Reading a minibinder interface one round at a time

The target was ATP synthase mitochondrial F1 complex assembly factor 1, from Pentapetalae, possibly a single domain of it: MKAKLYHLLEHRASECRYFVIPLWRGSGYTTMFIQGLEDYKARGTQAAPYFTVSFYTEFAESKDLVLIRGDVVFTSKLTDSEAKWLLEAAQSFYLNDARYKLVERFNRQTHDFEFKDVLQVLDMPIL

The starting design was a 63-residue minibinder: MKKWNIYPLNDGLPYLYYSKSGKKGRLEAANKVAEAFRRFFEGEISYEEYEELAAKIVEEALQ

Structure prediction before any mutation:
Amino acid sequence: MKAKLYHLLEHRASECRYFVIPLWRGSGYTTMFIQGLEDYKARGTQAAPYFTVSFYTEFAESKDLVLIRGDVVFTSKLTDSEAKWLLEAAQSFYLNDARYKLVERFNRQTHDFEFKDVLQVLDMPIL
Amino acid sequence: MKKWNIYPLNDGLPYLYYSKSGKKGRLEAANKVAEAFRRFFEGEISYEEYEELAAKIVEEALQ
Repeated sequence: MKAKLYHLLEHRASECRYFVIPLWRGSGYTTMFIQGLEDYKARGTQAAPYFTVSFYTEFAESKDLVLIRGDVVFTSKLTDSEAKWLLEAAQSFYLNDARYKLVERFNRQTHDFEFKDVLQVLDMPIL
Repeated sequence: MKKWNIYPLNDGLPYLYYSKSGKKGRLEAANKVAEAFRRFFEGEISYEEYEELAAKIVEEALQ
């Protein structure tokens, strides 16, 4: 990804550390929790992530590039296709201005947050 | 190097994330499960306490 986009992503993820994204599973969805851009520490041994995304900034100044690596921790629980979709969805919520308003509401005005709005922007069934 | 970690919230949450008014018990249930998991990350509750809270919230939302 371009370095400017990464810097926006990093800034927004530091301001709004958490979000929730529904993953569609055919007959319904499972809610996925995103823990923001920080060093993986402390609580990881008690709760195992399904998917970890690492951002490499070594080429940001020289090449205007940030490299992204996704690691699926439990391949029996999450497919590569689902992981790719989650990464793209997470990026869109933090980088798209209209979608980022939902992220802000979740983090700053939680009792005003409505999951139906997330489902609607993702064109998912509202059951 | 920075990382995003992506976790499942309790898969036993059978979802209608809507209400006919769009605002009541579904919103509160969804917020409560996410809030409980956030509290676990902040060290306020244990993972076991989170699982108990999430299960209770799911059970109430199914009624």

The site centered on the target's strands. The binder's single strand paired with the target backbone at Phe33, Gln35, Phe51, Val53 and Phe55, with binder Trp4 among target Leu9, Ile34, Leu87 and Tyr94. The binder's first helix touched target Tyr29, its second lay across Tyr18, Phe33, Phe106 and Phe115, and its third reached Gln46 and Ala47.

All structures and binding effects here were computed and would need confirming by experiment. Each round mutated the binder and compared it with the baseline, the best design up to then.

Round 1 checked D11A in silico, and it looked like a wash. Asp11, in the first helix, had only grazed target Tyr50, and alanine made no lasting contact, so the carboxylate probably contributed little. The baseline stayed.

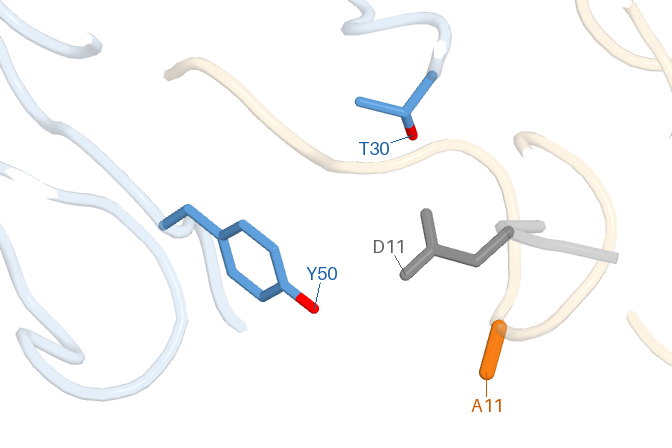
D11A near target Thr30 and Tyr50, with the old side chain gray, the new one orange and target residues blue. The close-ups each come from a single predicted structure, whose polar contacts are dashed; the discussion ignores those that don't recur across predictions.

Once P14E was made in round 2, the modelled interaction was strengthened. Pro14, also in the first helix, had no stable contact, whereas glutamate brushed target Arg25 and Thr30. A negative charge near arginine may have helped, as might removing a proline from a helix, though no salt bridge appeared. This became the baseline.

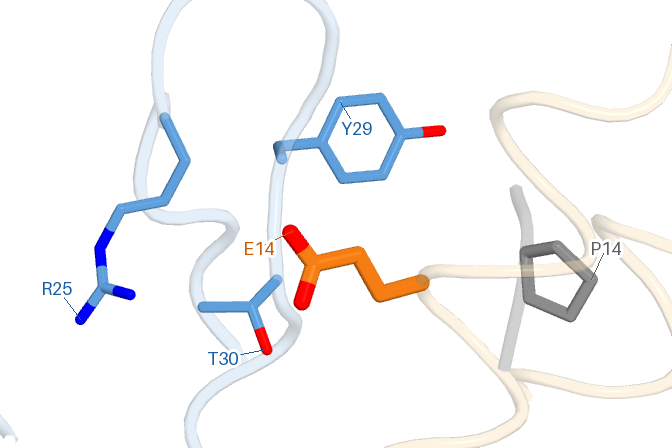
P14E with target Arg25, Tyr29 and Thr30.

In round 3, the F37Y variant's predicted affinity was lower than the baseline's. Phe37, in the second helix, had rested against target Phe33 and Ala47; tyrosine kept only Phe33. Binder Glu42 also lost its salt bridge to target Arg17. The added hydroxyl may have been unwelcome on this nonpolar patch, and Phe37 was retained.

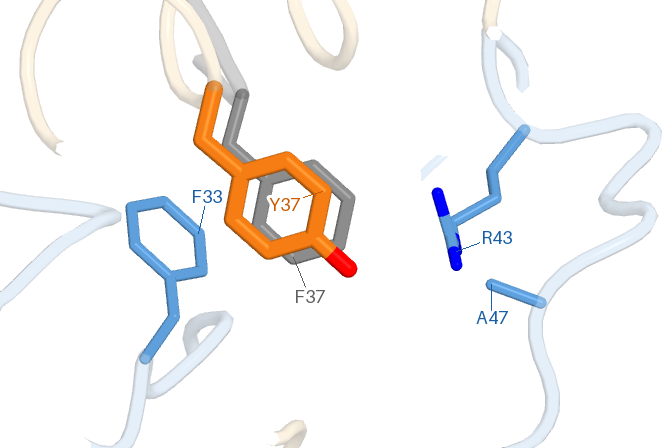
F37Y beside target Phe33, Arg43 and Ala47.

According to the prediction for round 4, L9I with E42V made the binder worse at holding the target. In the loop after the strand, isoleucine kept its hold on target Thr31 but lost leucine's contact with Phe33. In the second helix, valine still touched target Tyr18 but could not reproduce glutamate's hydrogen bond to it or the salt bridge to Arg17. Either loss could have mattered, and both mutations were dropped.

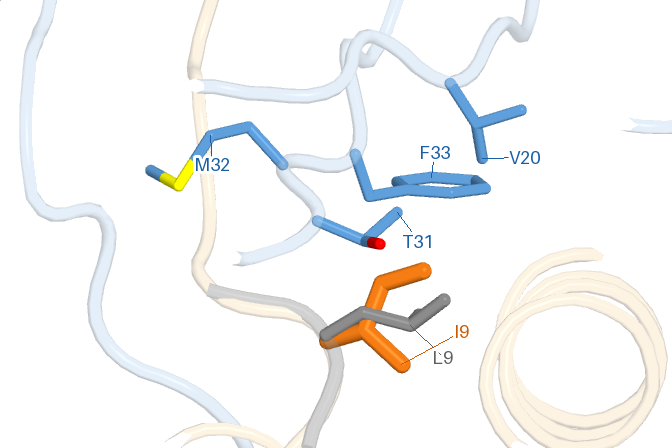
L9I with target Val20, Thr31, Met32 and Phe33.

Introducing E14R in round 5 was predicted to lower binding. Arginine skimmed target Tyr29 in place of Arg25 and Thr30. Repulsion from Arg25 would fit both this result and the earlier gain with glutamate, although such faint contacts made that tentative. Glu14 stayed.

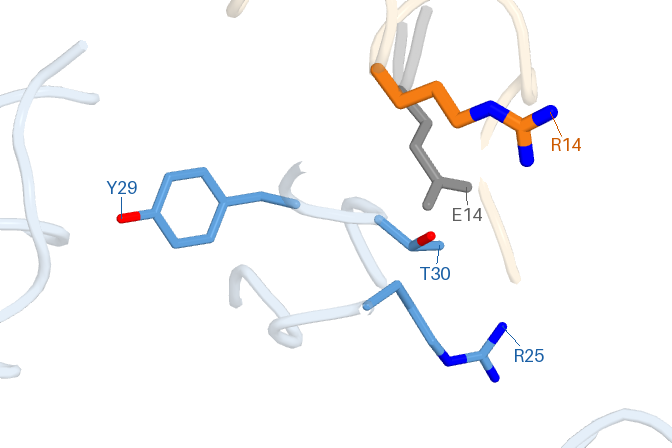
E14R near target Arg25, Tyr29 and Thr30.

Round 6 tested K2L with E35K computationally, and the pair looked like an upgrade. At the start of the strand, Lys2 had lain against target Leu37 and Glu38; leucine instead settled among Tyr6, Leu9, Ala13 and Phe55, a largely hydrophobic group. In the second helix, Glu35 had hardly reached target Thr110, whereas lysine hydrogen-bonded to the backbone of Thr110 and Phe113, as suits an amine facing carbonyl oxygens. The credit could not be divided, and both joined the baseline.

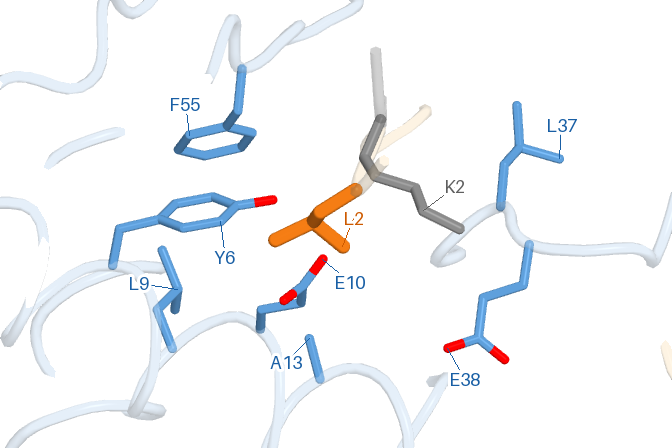
K2L with target Tyr6, Leu9, Glu10, Ala13, Leu37, Glu38 and Phe55.

With N5H and E14M made in round 7, the computed interaction was undermined. Histidine kept the strand's backbone bond to target Gln35 and its contact with Pro49, adding Leu37, Tyr40 and Thr52. Methionine grazed target Thr30, where Glu14 had no lasting contact in this baseline. These additions did not explain the decline, though binder Glu42 lost its hydrogen bond to target Tyr18. Neither mutation was kept.

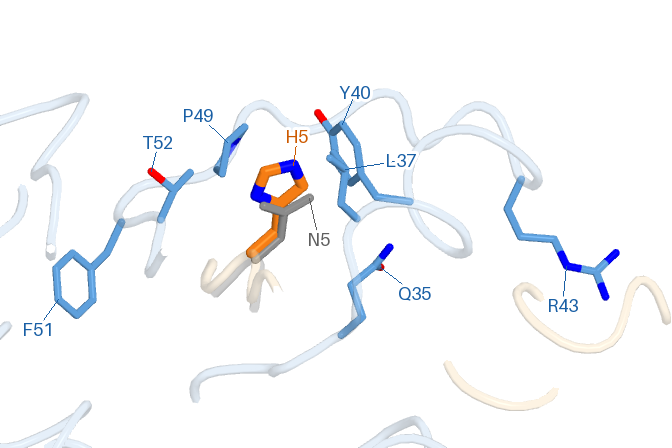
N5H among target Gln35, Leu37, Tyr40, Arg43, Pro49, Phe51 and Thr52.

In round 8, the variant with L16F and F40R seemingly had lower affinity, as modelled. Leu16, in the first helix, had been clear of the target, and phenylalanine only skimmed target Ser27 and Gly28. In the second helix, Phe40 had leaned on target Arg43, while arginine merely brushed Thr45 and Gln46. Replacing a ring with a like charge beside Arg43 was a plausible cost, but was not tested alone. The baseline stood.

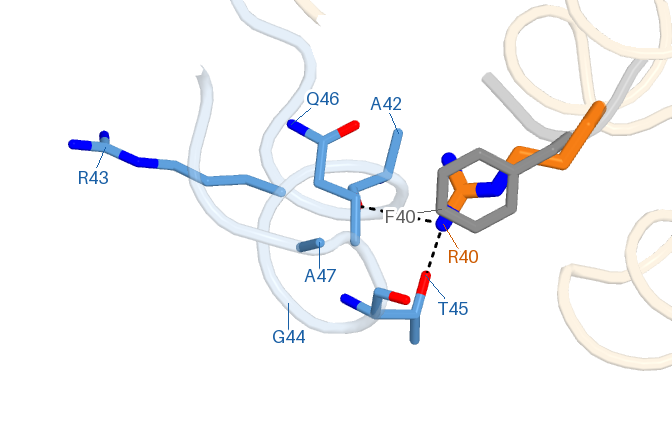
F40R with target Ala42, Arg43, Gly44, Thr45, Gln46 and Ala47.

The prediction for round 9 was that D11V with L16H left the binder worse at holding the target. Neither new residue made a lasting contact, and only Asp11's faint touch on target Tyr50 disappeared. The contacts offered no real explanation; the first helix itself may have been affected. Both were discarded.

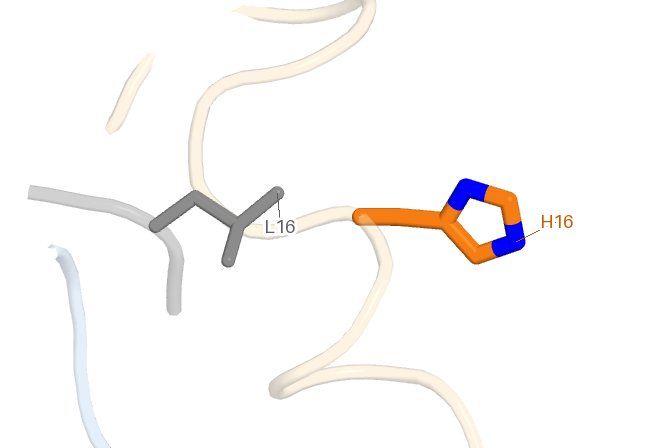
L16H, with the old binder laid onto the new pose and no target residue near enough to draw.

Introducing Y17F and N31S in round 10 was expected to raise binding. Tyr17, in the first helix, had been grazing target Ser27 and Gly28, whereas phenylalanine nestled against Tyr29, Phe115 and Leu127. Losing the hydroxyl may have let the ring enter this nonpolar patch. In the second helix, serine preserved asparagine's hydrogen bond to the backbone of target Phe115 with less bulk. Binder Glu14 also gained a hydrogen bond to target Thr30. The pair entered the baseline together.

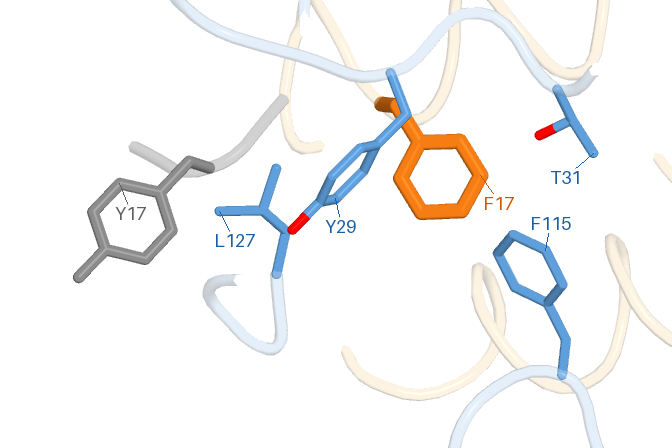
Y17F with target Tyr29, Thr31, Phe115 and Leu127, the old binder laid onto the new pose.

Round 11 checked F37M with F41Y in silico, and it looked like a downgrade. Methionine still touched target Phe33. A helical turn away, tyrosine kept Phe41's packing on target Tyr18, Phe33 and Gln35, added Tyr40 and Arg43, and hydrogen-bonded to Gln35, though the backbone bond to Arg43 went. Meanwhile, binder Trp4 lost target Leu87 and Gln91, so local gains may have come at the expense of the strand's seating. Both phenylalanines stayed.

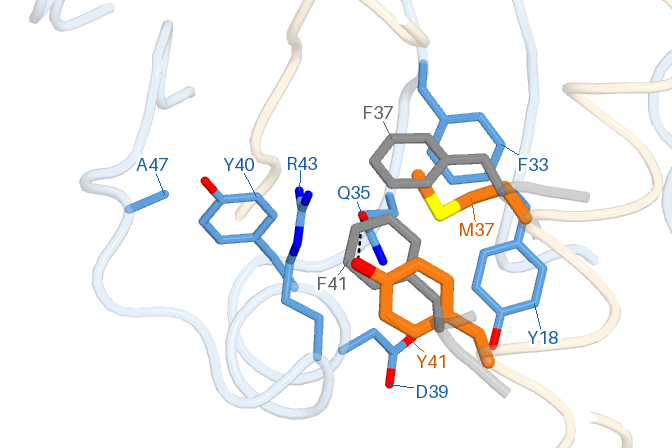
F41Y and F37M with target Tyr18, Phe33, Gln35, Asp39, Tyr40, Arg43 and Ala47.

Once N5E and L9E were made in round 12, the predicted interaction was weakened. Both residues kept their backbone bonds. Glu5 touched target Leu37 instead of Pro49, and Glu9 gained a hydrogen bond to target Thr31 but, like isoleucine earlier, lost Phe33. Placing charges against nonpolar surfaces probably carried a cost, since they must shed water. The pair was rejected.

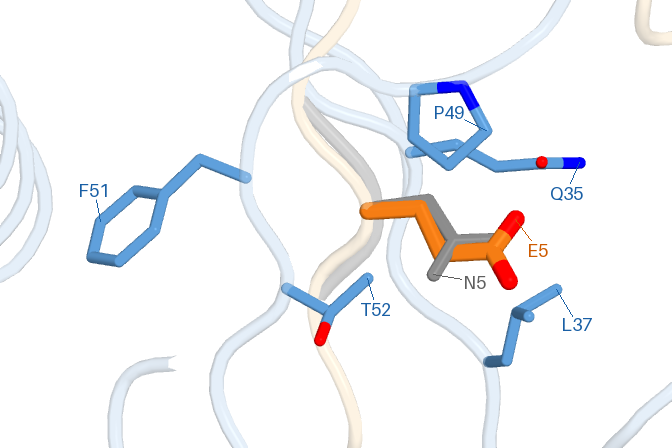
N5E with target Gln35, Leu37, Pro49, Phe51 and Thr52.

In round 13, the computed affinity of the variant with Y7M and L13Y was far lower. Tyr7, on the strand, had covered target Ala47, Ala48 and Pro49 and hydrogen-bonded to Gln35. Methionine kept the backbone bond to target Phe33 but packed only against Tyr40 and Ala47. In the first helix, Tyr13 lost leucine's light touch on target Thr31. Binder Trp4 also lost target Val53, Leu87 and Gln91. Removing Tyr7's ring and hydroxyl seemed the likelier cause, though it was not isolated. The baseline held.

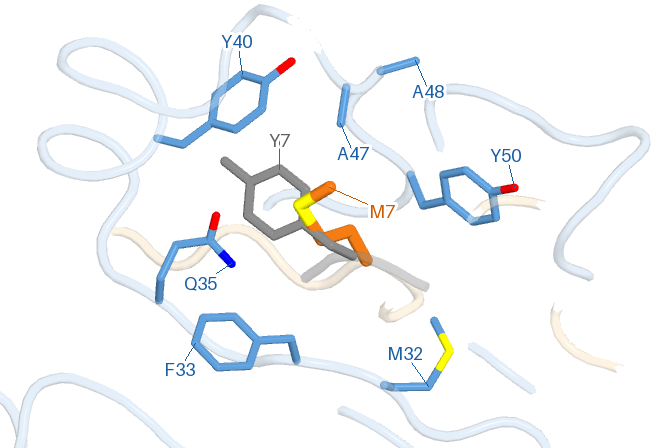
Y7M among target Met32, Phe33, Gln35, Tyr40, Ala47, Ala48 and Tyr50.

According to the prediction for round 14, S31D with F41M made the binder much worse at holding the target. Aspartate still bonded to the backbone of target Phe115, but brought a charge against that hydrophobic residue. Methionine retained target Tyr18 and Phe33 and packed on Arg43, but lost Gln35. Binder Tyr7 also slipped off target Ala48 and Pro49, hinting that Phe41 had helped support the strand. Neither mutation was carried forward.

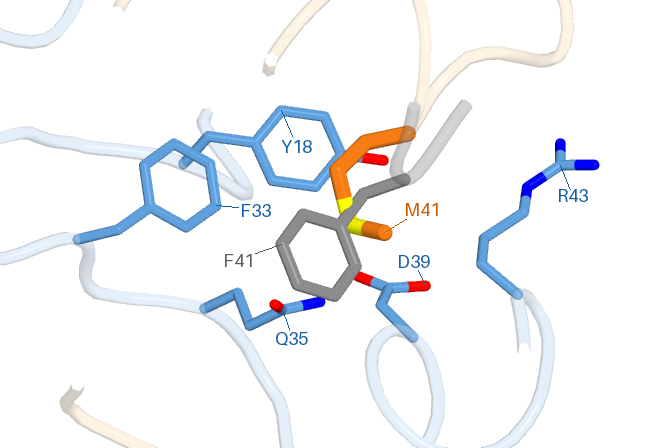
F41M with target Tyr18, Phe33, Gln35, Asp39 and Arg43.

Introducing L2H and F17L in round 15 was predicted to lower binding. Histidine kept the backbone pairing with target Phe55 but lost leucine's packing on Tyr6, Leu9, Ala13 and Phe55. Leu17 reached target Tyr29 and Leu127 but no longer Phe115. Both mutations gave up nonpolar contact, a likely reason for the decline, and both were dropped.

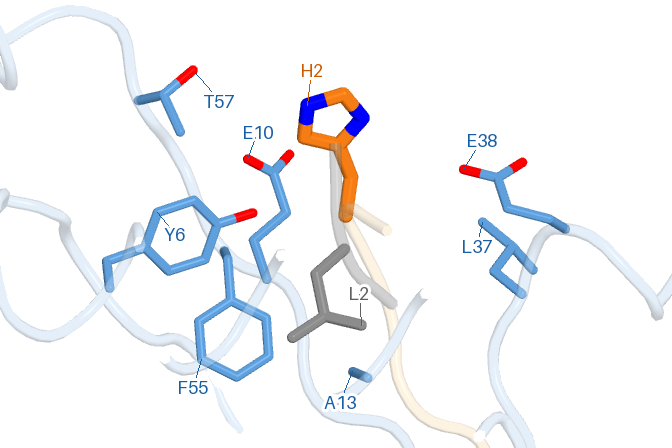
L2H with target Tyr6, Glu10, Ala13, Leu37, Glu38, Phe55 and Thr57.

Round 16 checked L2M with R38K in silico, and it looked like an upgrade. Methionine lost a backbone bond to target Tyr6 but kept leucine's packing partners and extended to Glu10, perhaps because an unbranched chain fitted further along that helix. In the binder's second helix, lysine retained arginine's packing on target Tyr18, Phe33, Phe106 and Asn107 and its hydrogen bond to Thr110, while giving up bonds to the backbone of Phe106 and Asn107. Binder Lys35 gained a bond to the backbone of target His111. Both mutations were kept, their separate effects unknown.

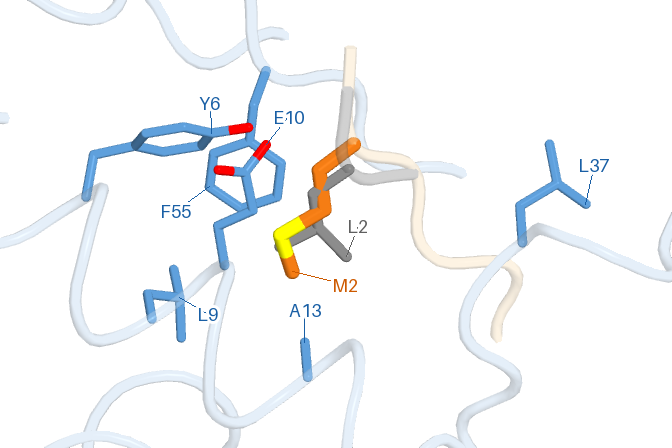
L2M with target Tyr6, Leu9, Glu10, Ala13, Leu37 and Phe55.

That variant was the best overall. It carried K2M, P14E, Y17F, N31S, E35K and R38K, had a confidently modelled interface, and was predicted to bind far better than the starting design: MMKWNIYPLNDGLEYLFYSKSGKKGRLEAASKVAKAFKRFFEGEISYEEYEELAAKIVEEALQ

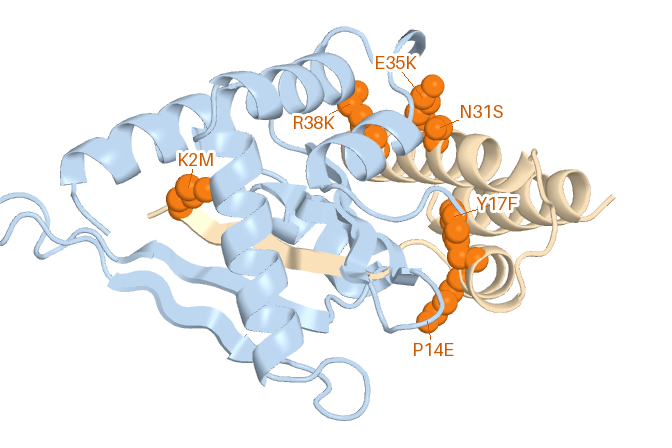
The final complex, with the target pale blue, the binder pale orange and side chains that differ from the start as orange spheres.

The predictions favored a binder strand paired with the target backbone and anchored by suitable side chains: methionine or leucine at binder position 2 against target Tyr6, Leu9 and Phe55, and Tyr7 over target Ala47 to Pro49. Trp4 and Ile6 packed extensively but were never varied. Binder Leu9, Phe37 and Phe41 surrounded target Phe33, and every variant replacing one of them fared worse.

Around that core, the predictions favored binder Phe17 against target Tyr29 and Leu127, Glu14 near Thr30, a small neutral hydrogen-bonding residue at position 31, and lysines at 35 and 38 facing the target's Phe106 to Phe113 stretch. They disfavored arginine at binder position 14, a hydroxyl on Phe37, and variants that put carboxylates against nonpolar surfaces or exchanged the interface's rings for methionine. Most of these preferences came from paired mutations and so remained provisional, and extra local contacts were no guarantee of a gain, particularly when Trp4 or Tyr7 lost their packing.